The target was a gamma-glutamylcyclotransferase from Rhabditida: MAPREPSHISSFFHYFAYGSNLLSERIQVQMKGVKFEGVGVLRGHKLVFYDHGERWMGAVASVERAEDDEVWGCVWQVPDSLAAELDKQESGYHRLTVEVEMNGERLTCRTYHYSNENRQVALPSPHYKHVIVSGAIEHFLPTQYINKLKGIKDNGYVGAVKLNLKALQQLNNPVN

The starting design was a helical minibinder: SREMFEKLNPYMDEFAAKGLDPNNAFREAAKEIAKDPEFGPEMKALQESMTEEELKKKFMKEIFD

Co-folded model of the target and the binder:
């Protein structure tokens, strides 16, 4: 009798996403094995946008410490085998270990923060903002937070980004 | 109706202030609306006809569309 294979439950880590990886369609482009764990909040931090990235044609999202603010996001269960792929997607960012509140409990998560020492505040593209807002809606982030995200000014970029997401069809193909 | 769904927001804010995450706050808010004399029958009918996930999606559509 052949021995039973061990359970296919592999080791994983918790990843806190607050940017484009809020959207399932986006994160699954490069990381097919991730599982949505829940909505979490990173207290004592604020969402900030810096510089200009060519992926989104606008500022890139980060978190900064801010005593009276908080960042909501998705906690993803990521197999350890995908850690290198996530690091590659997050080129230009540093890993950060954070404590995220999920379902009233503290959970140690990996996240990423943009670490260019000469970084300057700037505006995200409409494309990046749309993906962030869409992911927040998809995963039922608080309505007050979604309204805060929708209130973020964008840089008015008109044109395509290289990502071919259904969520971006209208923005990538503006009709007159 | 949109009016019924908008009544969920103050309850969800109340439960969030008590420390509930958004999904649990929605669940508790839906229980409160189900007791409402005006909107309770509508909420109960929706809860019987769809999953909680479908109801949350309908809520988001009504609020943000």
């Amino acid at each position: 009798m052949a021995p039973r294979e061990p359970s296919h439950i592999s080791s994983f880590f918790h990843y806190f996403a607050y940017g484009s990886n809020l959207l399932s369609e986006r994160i699954q482009v490069q990381m097919k094995g991730v599982k949505f764990e829940g909505v979490g909040v990173l207290r004592g931090h604020k969402l900030v946008f810096y510089d200009h990235g060519e992926r989104w044609m606008g500022a890139v999202a980060s978190v900064e410490r801010a005593e009276d603010d908080e960042v909501w996001g998705c906690v993803w269960q990521v197999p350890d085998s995908l850690a290198a792929e996530l690091d590659k997607q997050e080129s230009g960012y540093h890993r950060l270990t954070v404590e995220v509140e999920m379902n009233g409990e503290r959970l140690t998560c990996r996240t990423y923060h943009y670490s260019n020492e000469n970084r300057q505040v700037a505006l995200p593209s409409p494309h990046y903002k749309h993906v962030i807002v869409s992911g927040a809606i998809e995963h039922f982030l608080p309505t007050q937070y979604i309204n805060k995200l929708k209130g973020i000014k964008d840089n008015g970029y008109v044109g395509a980004v290289k990502l071919n997401l259904k969520a971006l069809q209208q923005l990538n193909n503006p009709v007159n | 109706s949109r009016e019924m769904f908008e009544k969920l927001n103050p309850y969800m804010d109340e439960f969030a202030a008590k420390g509930l995450d958004p999904n649990n706050a929605f669940r508790e808010a839906a229980k409160e609306i189900a007791k409402d004399p005006e909107f309770g029958p509508e909420m109960k009918a929706l809860q019987e006809s769809m999953t909680e996930e479908e109801l949350k999606k309908k809520f988001m559509k009504e609020i943000f569309d």

The site on the target comprised a helical surface bearing I137, T143, Q144, I146 and K150, loop residues N103, F140 and P142, and strand residues V39 and W72. At the start, the binder's helix 4 supplied K56, F59, M60 and F64 to the interface, and helix 2 supplied P22 and F26. All structures and binding outcomes were computed, and none was tested experimentally. Each trial modified the reference, meaning the best design up to that point.

## Trial 1: P10K

The predicted outcome of P10K for target engagement was an improvement. Neither residue at this helix 1 position contacted the target consistently, but the binder's M12 and P22 gained contacts with target F140. Proline disrupts helical hydrogen bonding, so its removal may have helped the helix settle. The variant became the reference.

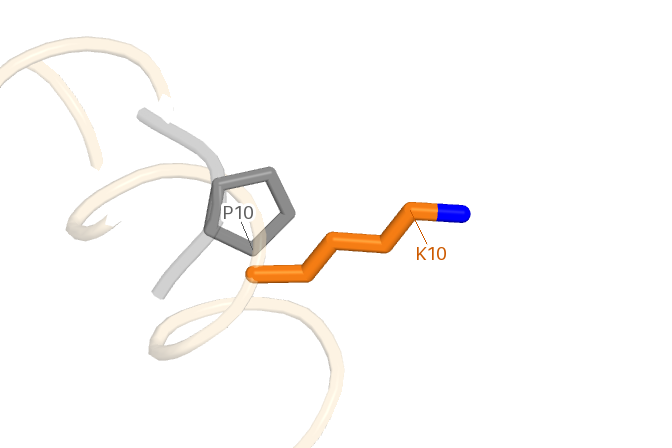
P10K is shown with the old side chain gray and the new one orange; target residues, blue in the close-ups, are too distant to appear here. Throughout, dashed lines are the polar contacts of just the one model drawn; the text follows the consensus of the predictions, so the two can differ.

## Trial 2: D21S and I63L

The takeaway for D21S with I63L was that predicted binding improved. Binder loop residue 21 only grazed target N103 before and after. In helix 4, leucine reached target T143, which isoleucine had not steadily done. Its different branching may have helped, although the substitutions were not separated. Both were carried forward.

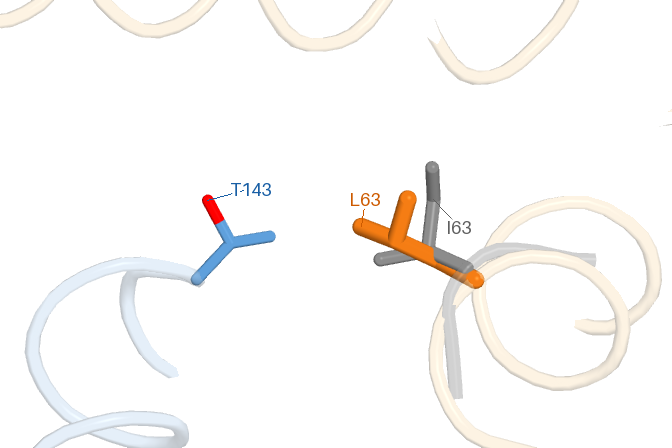
I63L is shown with target T143.

## Trial 3: F64W

The modeled interaction of the F64W variant lost much strength against the reference. Near the end of helix 4, phenylalanine had rested against target I137, T143, I146 and K150. With tryptophan, the binder could not be placed reliably, suggesting that the larger ring did not fit.

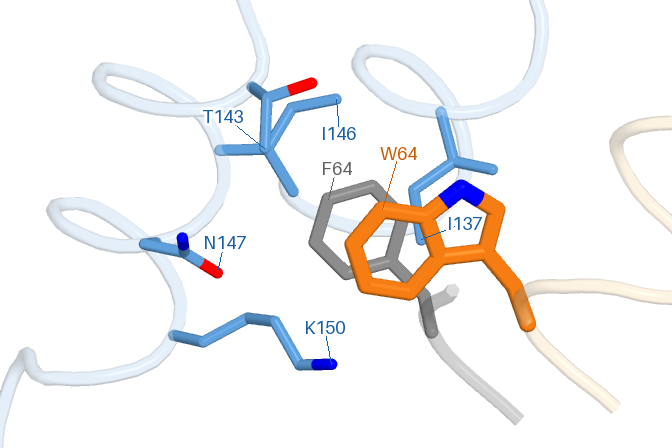
F64W is shown with target I137, T143, I146, N147 and K150.

## Trial 4: N9G

Against the reference, N9G was predicted to lose heavily on binding. In helix 1, asparagine had both hydrogen-bonded to target T143 and lain against it. Glycine did neither and may also have loosened the helix. A new hydrogen bond from binder D13 to T143 evidently did not compensate.

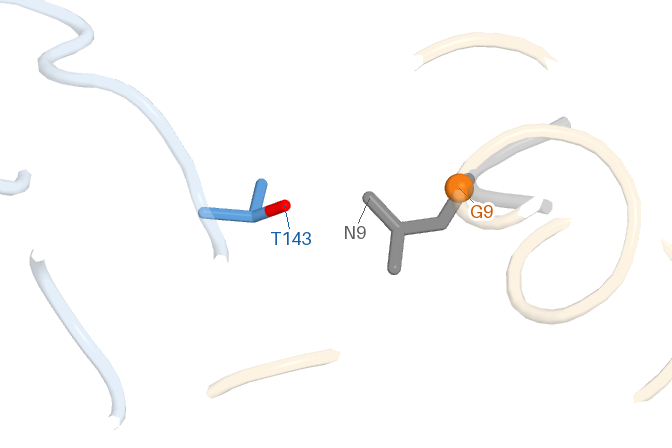
N9G is shown with target T143.

## Trial 5: D13S and D65E

With D13S and D65E, the complex was expected to be less stable. In helix 1, serine replaced aspartate's packing against target Q144 with a hydrogen bond, while binder N9 lost its packing against T143. The binder's terminal residue 65 made no lasting contact in either form. The weakened N9 contact offered a possible explanation.

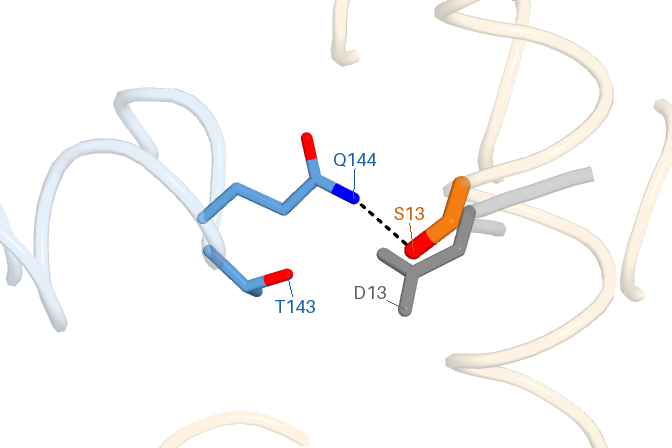
D13S is shown with target T143 and Q144.

## Trial 6: F26L

The computed outcome of F26L was a large loss in target engagement. Both side chains reached from helix 2 to target F140, so the contacts alone did not explain the result. An aromatic ring may have covered F140, or supported the binder's fold, better than leucine.

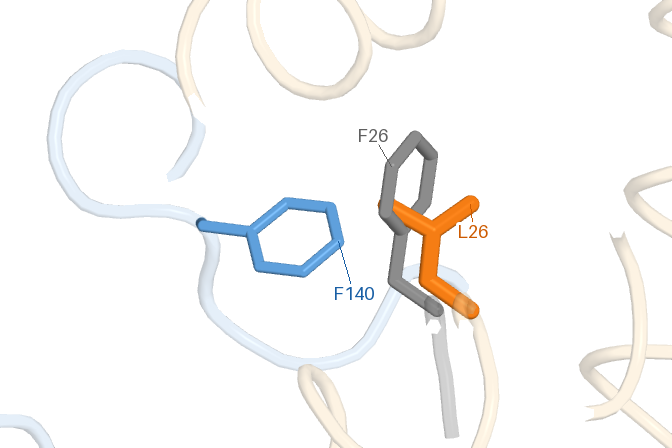
F26L is shown with target F140.

## Trial 7: F59W

For F59W, predicted binding deteriorated sharply. Tryptophan in helix 4 retained phenylalanine's contact with target T143 but lost F140. Binder M12 and P22 also left F140, and P22 left P142, although K57 gained F140 and M60 gained I146. The added bulk probably disturbed the cluster around F140.

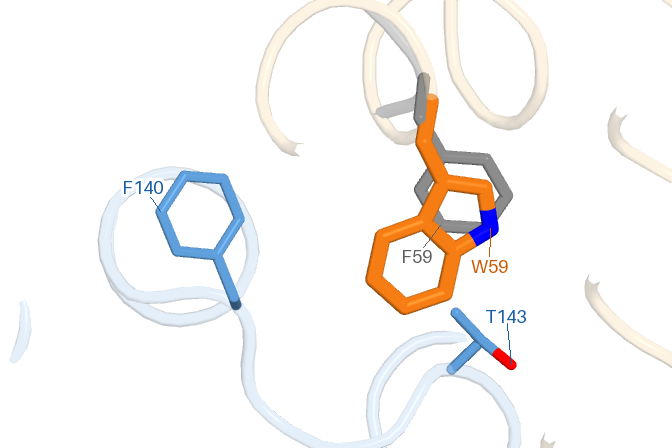
F59W is shown with target F140 and T143.

## Trial 8: N9A and D13N

The variant carrying N9A and D13N had a weaker modeled interaction than the reference. Alanine gave up N9's hydrogen bond and packing with target T143. One helical turn away, N13 kept the contact with target Q144 and bonded to T143. As in trial 4, a bond from position 13 seemed an inadequate replacement, though here either substitution could have contributed.

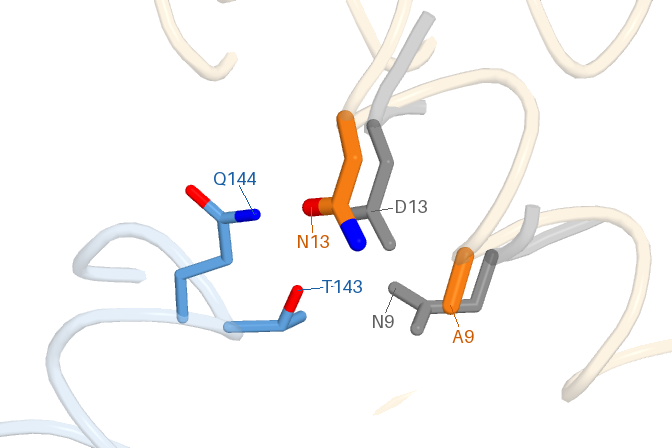
N9A and D13N are shown with target T143 and Q144.

## Trial 9: D13S and A17S

Relative to the reference, D13S with A17S likely lost on binding, according to the prediction. This time S13 held no steady target contact, and residue 17, also in helix 1, had none before or after. Binder N9 again lost its packing against target T143. The recurrence implicated D13S, although it was never tried alone.

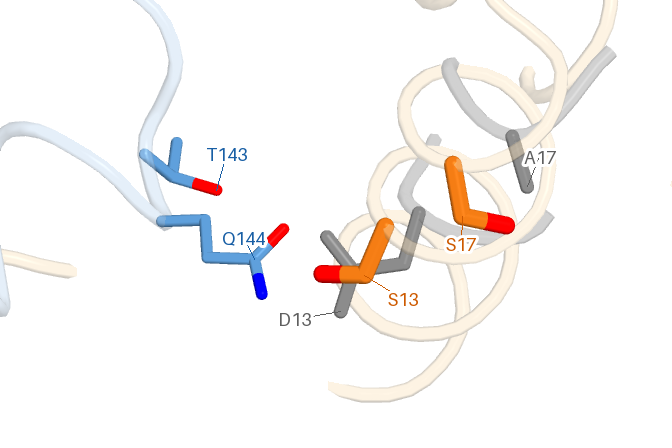
D13S and A17S are shown with target T143 and Q144.

## Trial 10: F64E

Once the binder acquired F64E, the complex was predicted to be far less stable. No dependable binding arrangement emerged. Although target K150 offered a positive charge, a carboxylate was probably a poor replacement for a ring lying against I137 and I146.

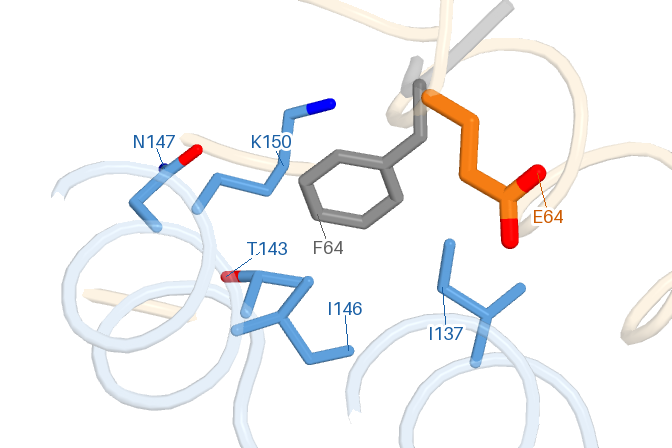
F64E, overlaid on the reference pose, is shown with target I137, T143, I146, N147 and K150.

## Trial 11: N9R

The predicted outcome of N9R for engagement was a loss. Arginine still lay against target T143 but lacked asparagine's hydrogen bond, and binder D13 bonded to T143 instead. Together with the glycine and alanine variants, this suggested that a short amide suited position 9.

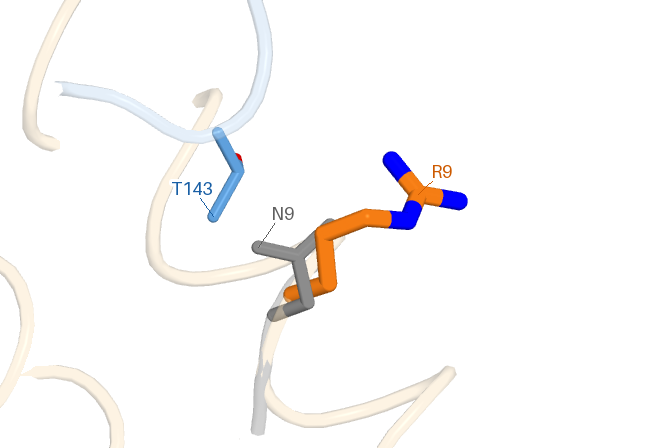
N9R is shown with target T143.

## Trial 12: F64M

The takeaway for F64M was that computed binding deteriorated greatly. Methionine kept contact with target I137, T143 and I146, but packing against K150 gave way to a backbone hydrogen bond, and binder L63 lost T143. Hydrophobicity alone appeared insufficient; the size and flat shape of phenylalanine probably mattered.

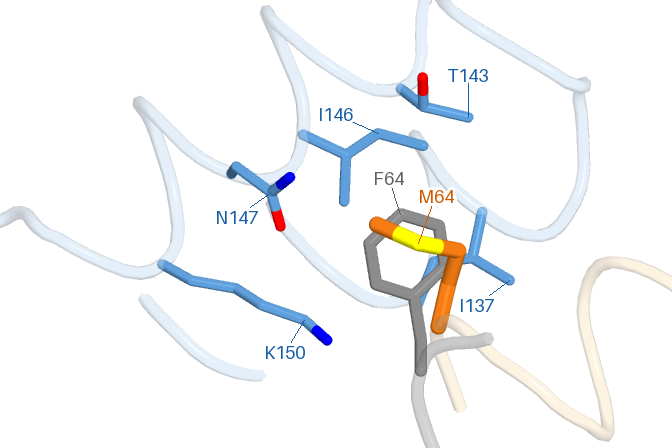
F64M is shown with target I137, T143, I146, N147 and K150.

## Trial 13: M60Y

The M60Y variant lost predicted interaction strength against the reference. Methionine in helix 4 had contacted target I137 and F140. Tyrosine left I137, lay against F140, T143 and I146, and hydrogen-bonded to the backbone of F140 and L141. Binder K57 gained F140, but M12, P22 and F26 all lost it. The new bonds apparently came at the expense of the surrounding packing.

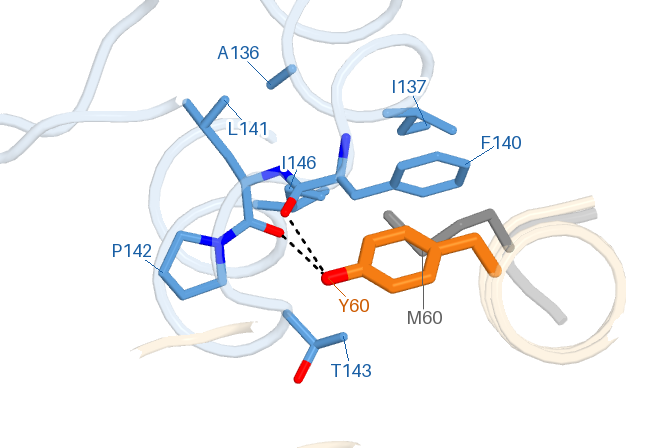
M60Y is shown with nearby target residues, including I137, F140, L141, T143 and I146.

## Trial 14: F59L

Against the reference, F59L was predicted to win on binding. Leucine kept the contact with target F140 and gave up T143, the reverse of tryptophan in trial 7. No added contact explained the gain, but a smaller hydrophobic side chain may have fitted more easily beside F140. The variant became the reference.

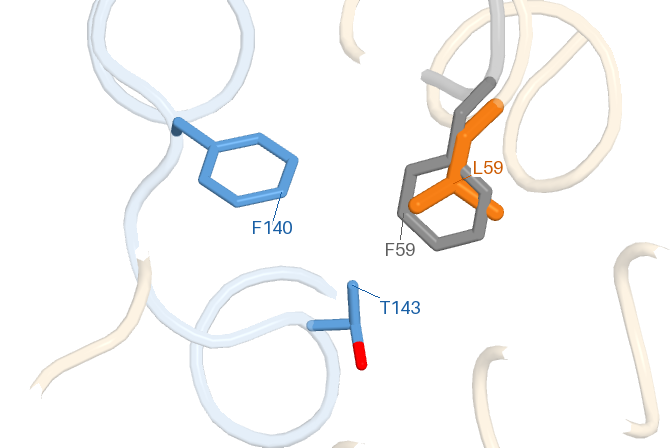
F59L is shown with target F140 and T143.

## Trial 15: K56L and L59V

With K56L and L59V, the complex was expected to be much less stable. In helix 4, L56 maintained lysine's contact with target F140, but V59 lost leucine's. The binder shifted: M12 left F140 and P22 left target W72 and P142, while D13 gained packing against T143 and hydrogen bonds to the backbone of T143 and Q144. Valine may have been too short, though K56L could have shared the responsibility.

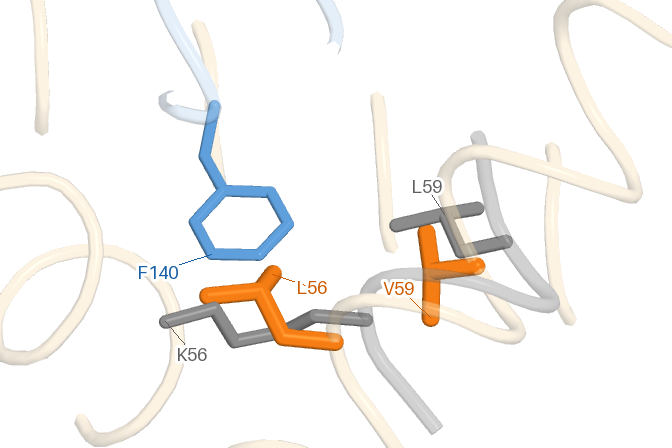
K56L and L59V are shown with target F140.

## Trial 16: K56R and F64E

The modeled outcome of K56R with F64E was a severe loss. The binder, previously touching target F140 through K56 and the patch around I137 and I146 through F64, had no reliable placement. F64E alone had done the same in trial 10, so little could be inferred about arginine.

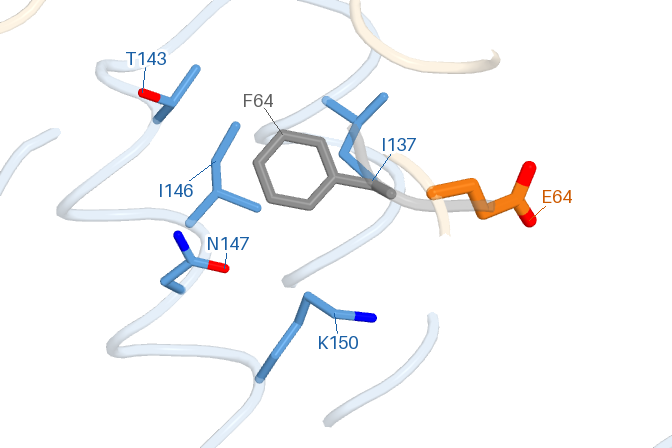
F64E, superimposed on the reference pose, is shown with target I137, T143, I146, N147 and K150.

## Trial 17: K56W

For K56W, predicted binding deteriorated markedly, and the binder's position became uncertain. Lysine had lain against target F140, presumably through its flexible hydrocarbon stem. A broad, rigid ring may have crowded this region.

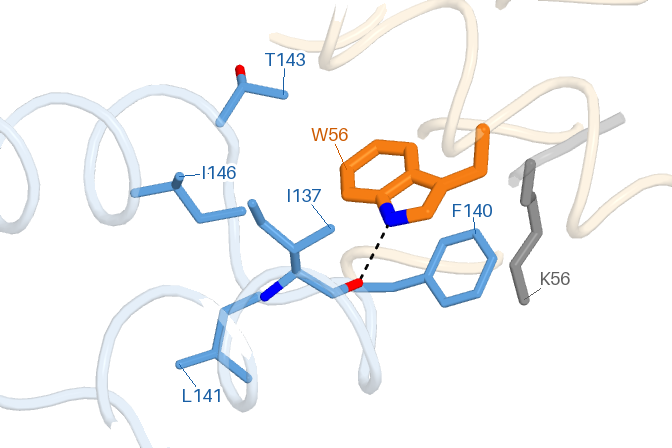
K56W is shown with target I137, F140, L141, T143 and I146.

## What the predictions favored

The best design came from trial 14 and carried P10K, D21S, F59L and I63L: SREMFEKLNKYMDEFAAKGLSPNNAFREAAKEIAKDPEFGPEMKALQESMTEEELKKKLMKELFD

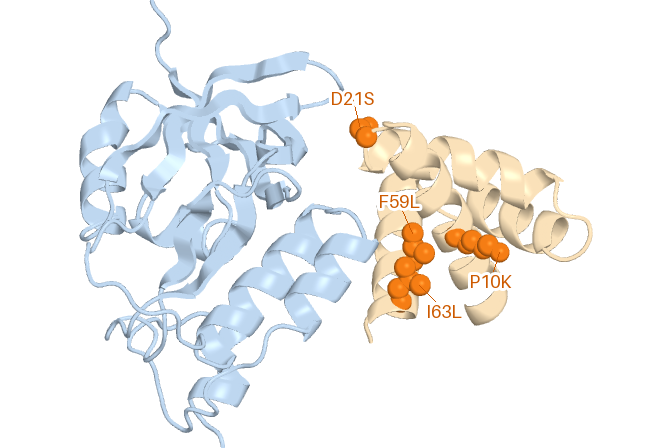
The final complex is shown with the target pale blue, the binder pale orange and the substituted side chains as orange spheres.

Its interface was modeled with confidence, and its predicted binding was far better than that of the starting design.

The predictions favored surrounding target F140 with binder M12, P22, F26, K56, L59 and M60, with P22 also reaching target W72 and P142. The preferred side chains were an aromatic ring at 26, a medium-sized aliphatic group at 59, and slender, flexible chains at 56 and 60. Target I137, T143, I146 and K150 called for phenylalanine at binder position 64, where larger, more flexible and charged replacements all fared much worse. On the polar side, the models preferred a short amide at 9, bonded to target T143, with D13 retained against Q144. Lysine was favored over proline at 10, and S21 and L63 were supported only as a pair.

The changes to avoid were bulkier rings at 56, 59, 60 and 64, removal of the ring at 26 or 64, and new hydrogen bonds gained at the cost of established packing.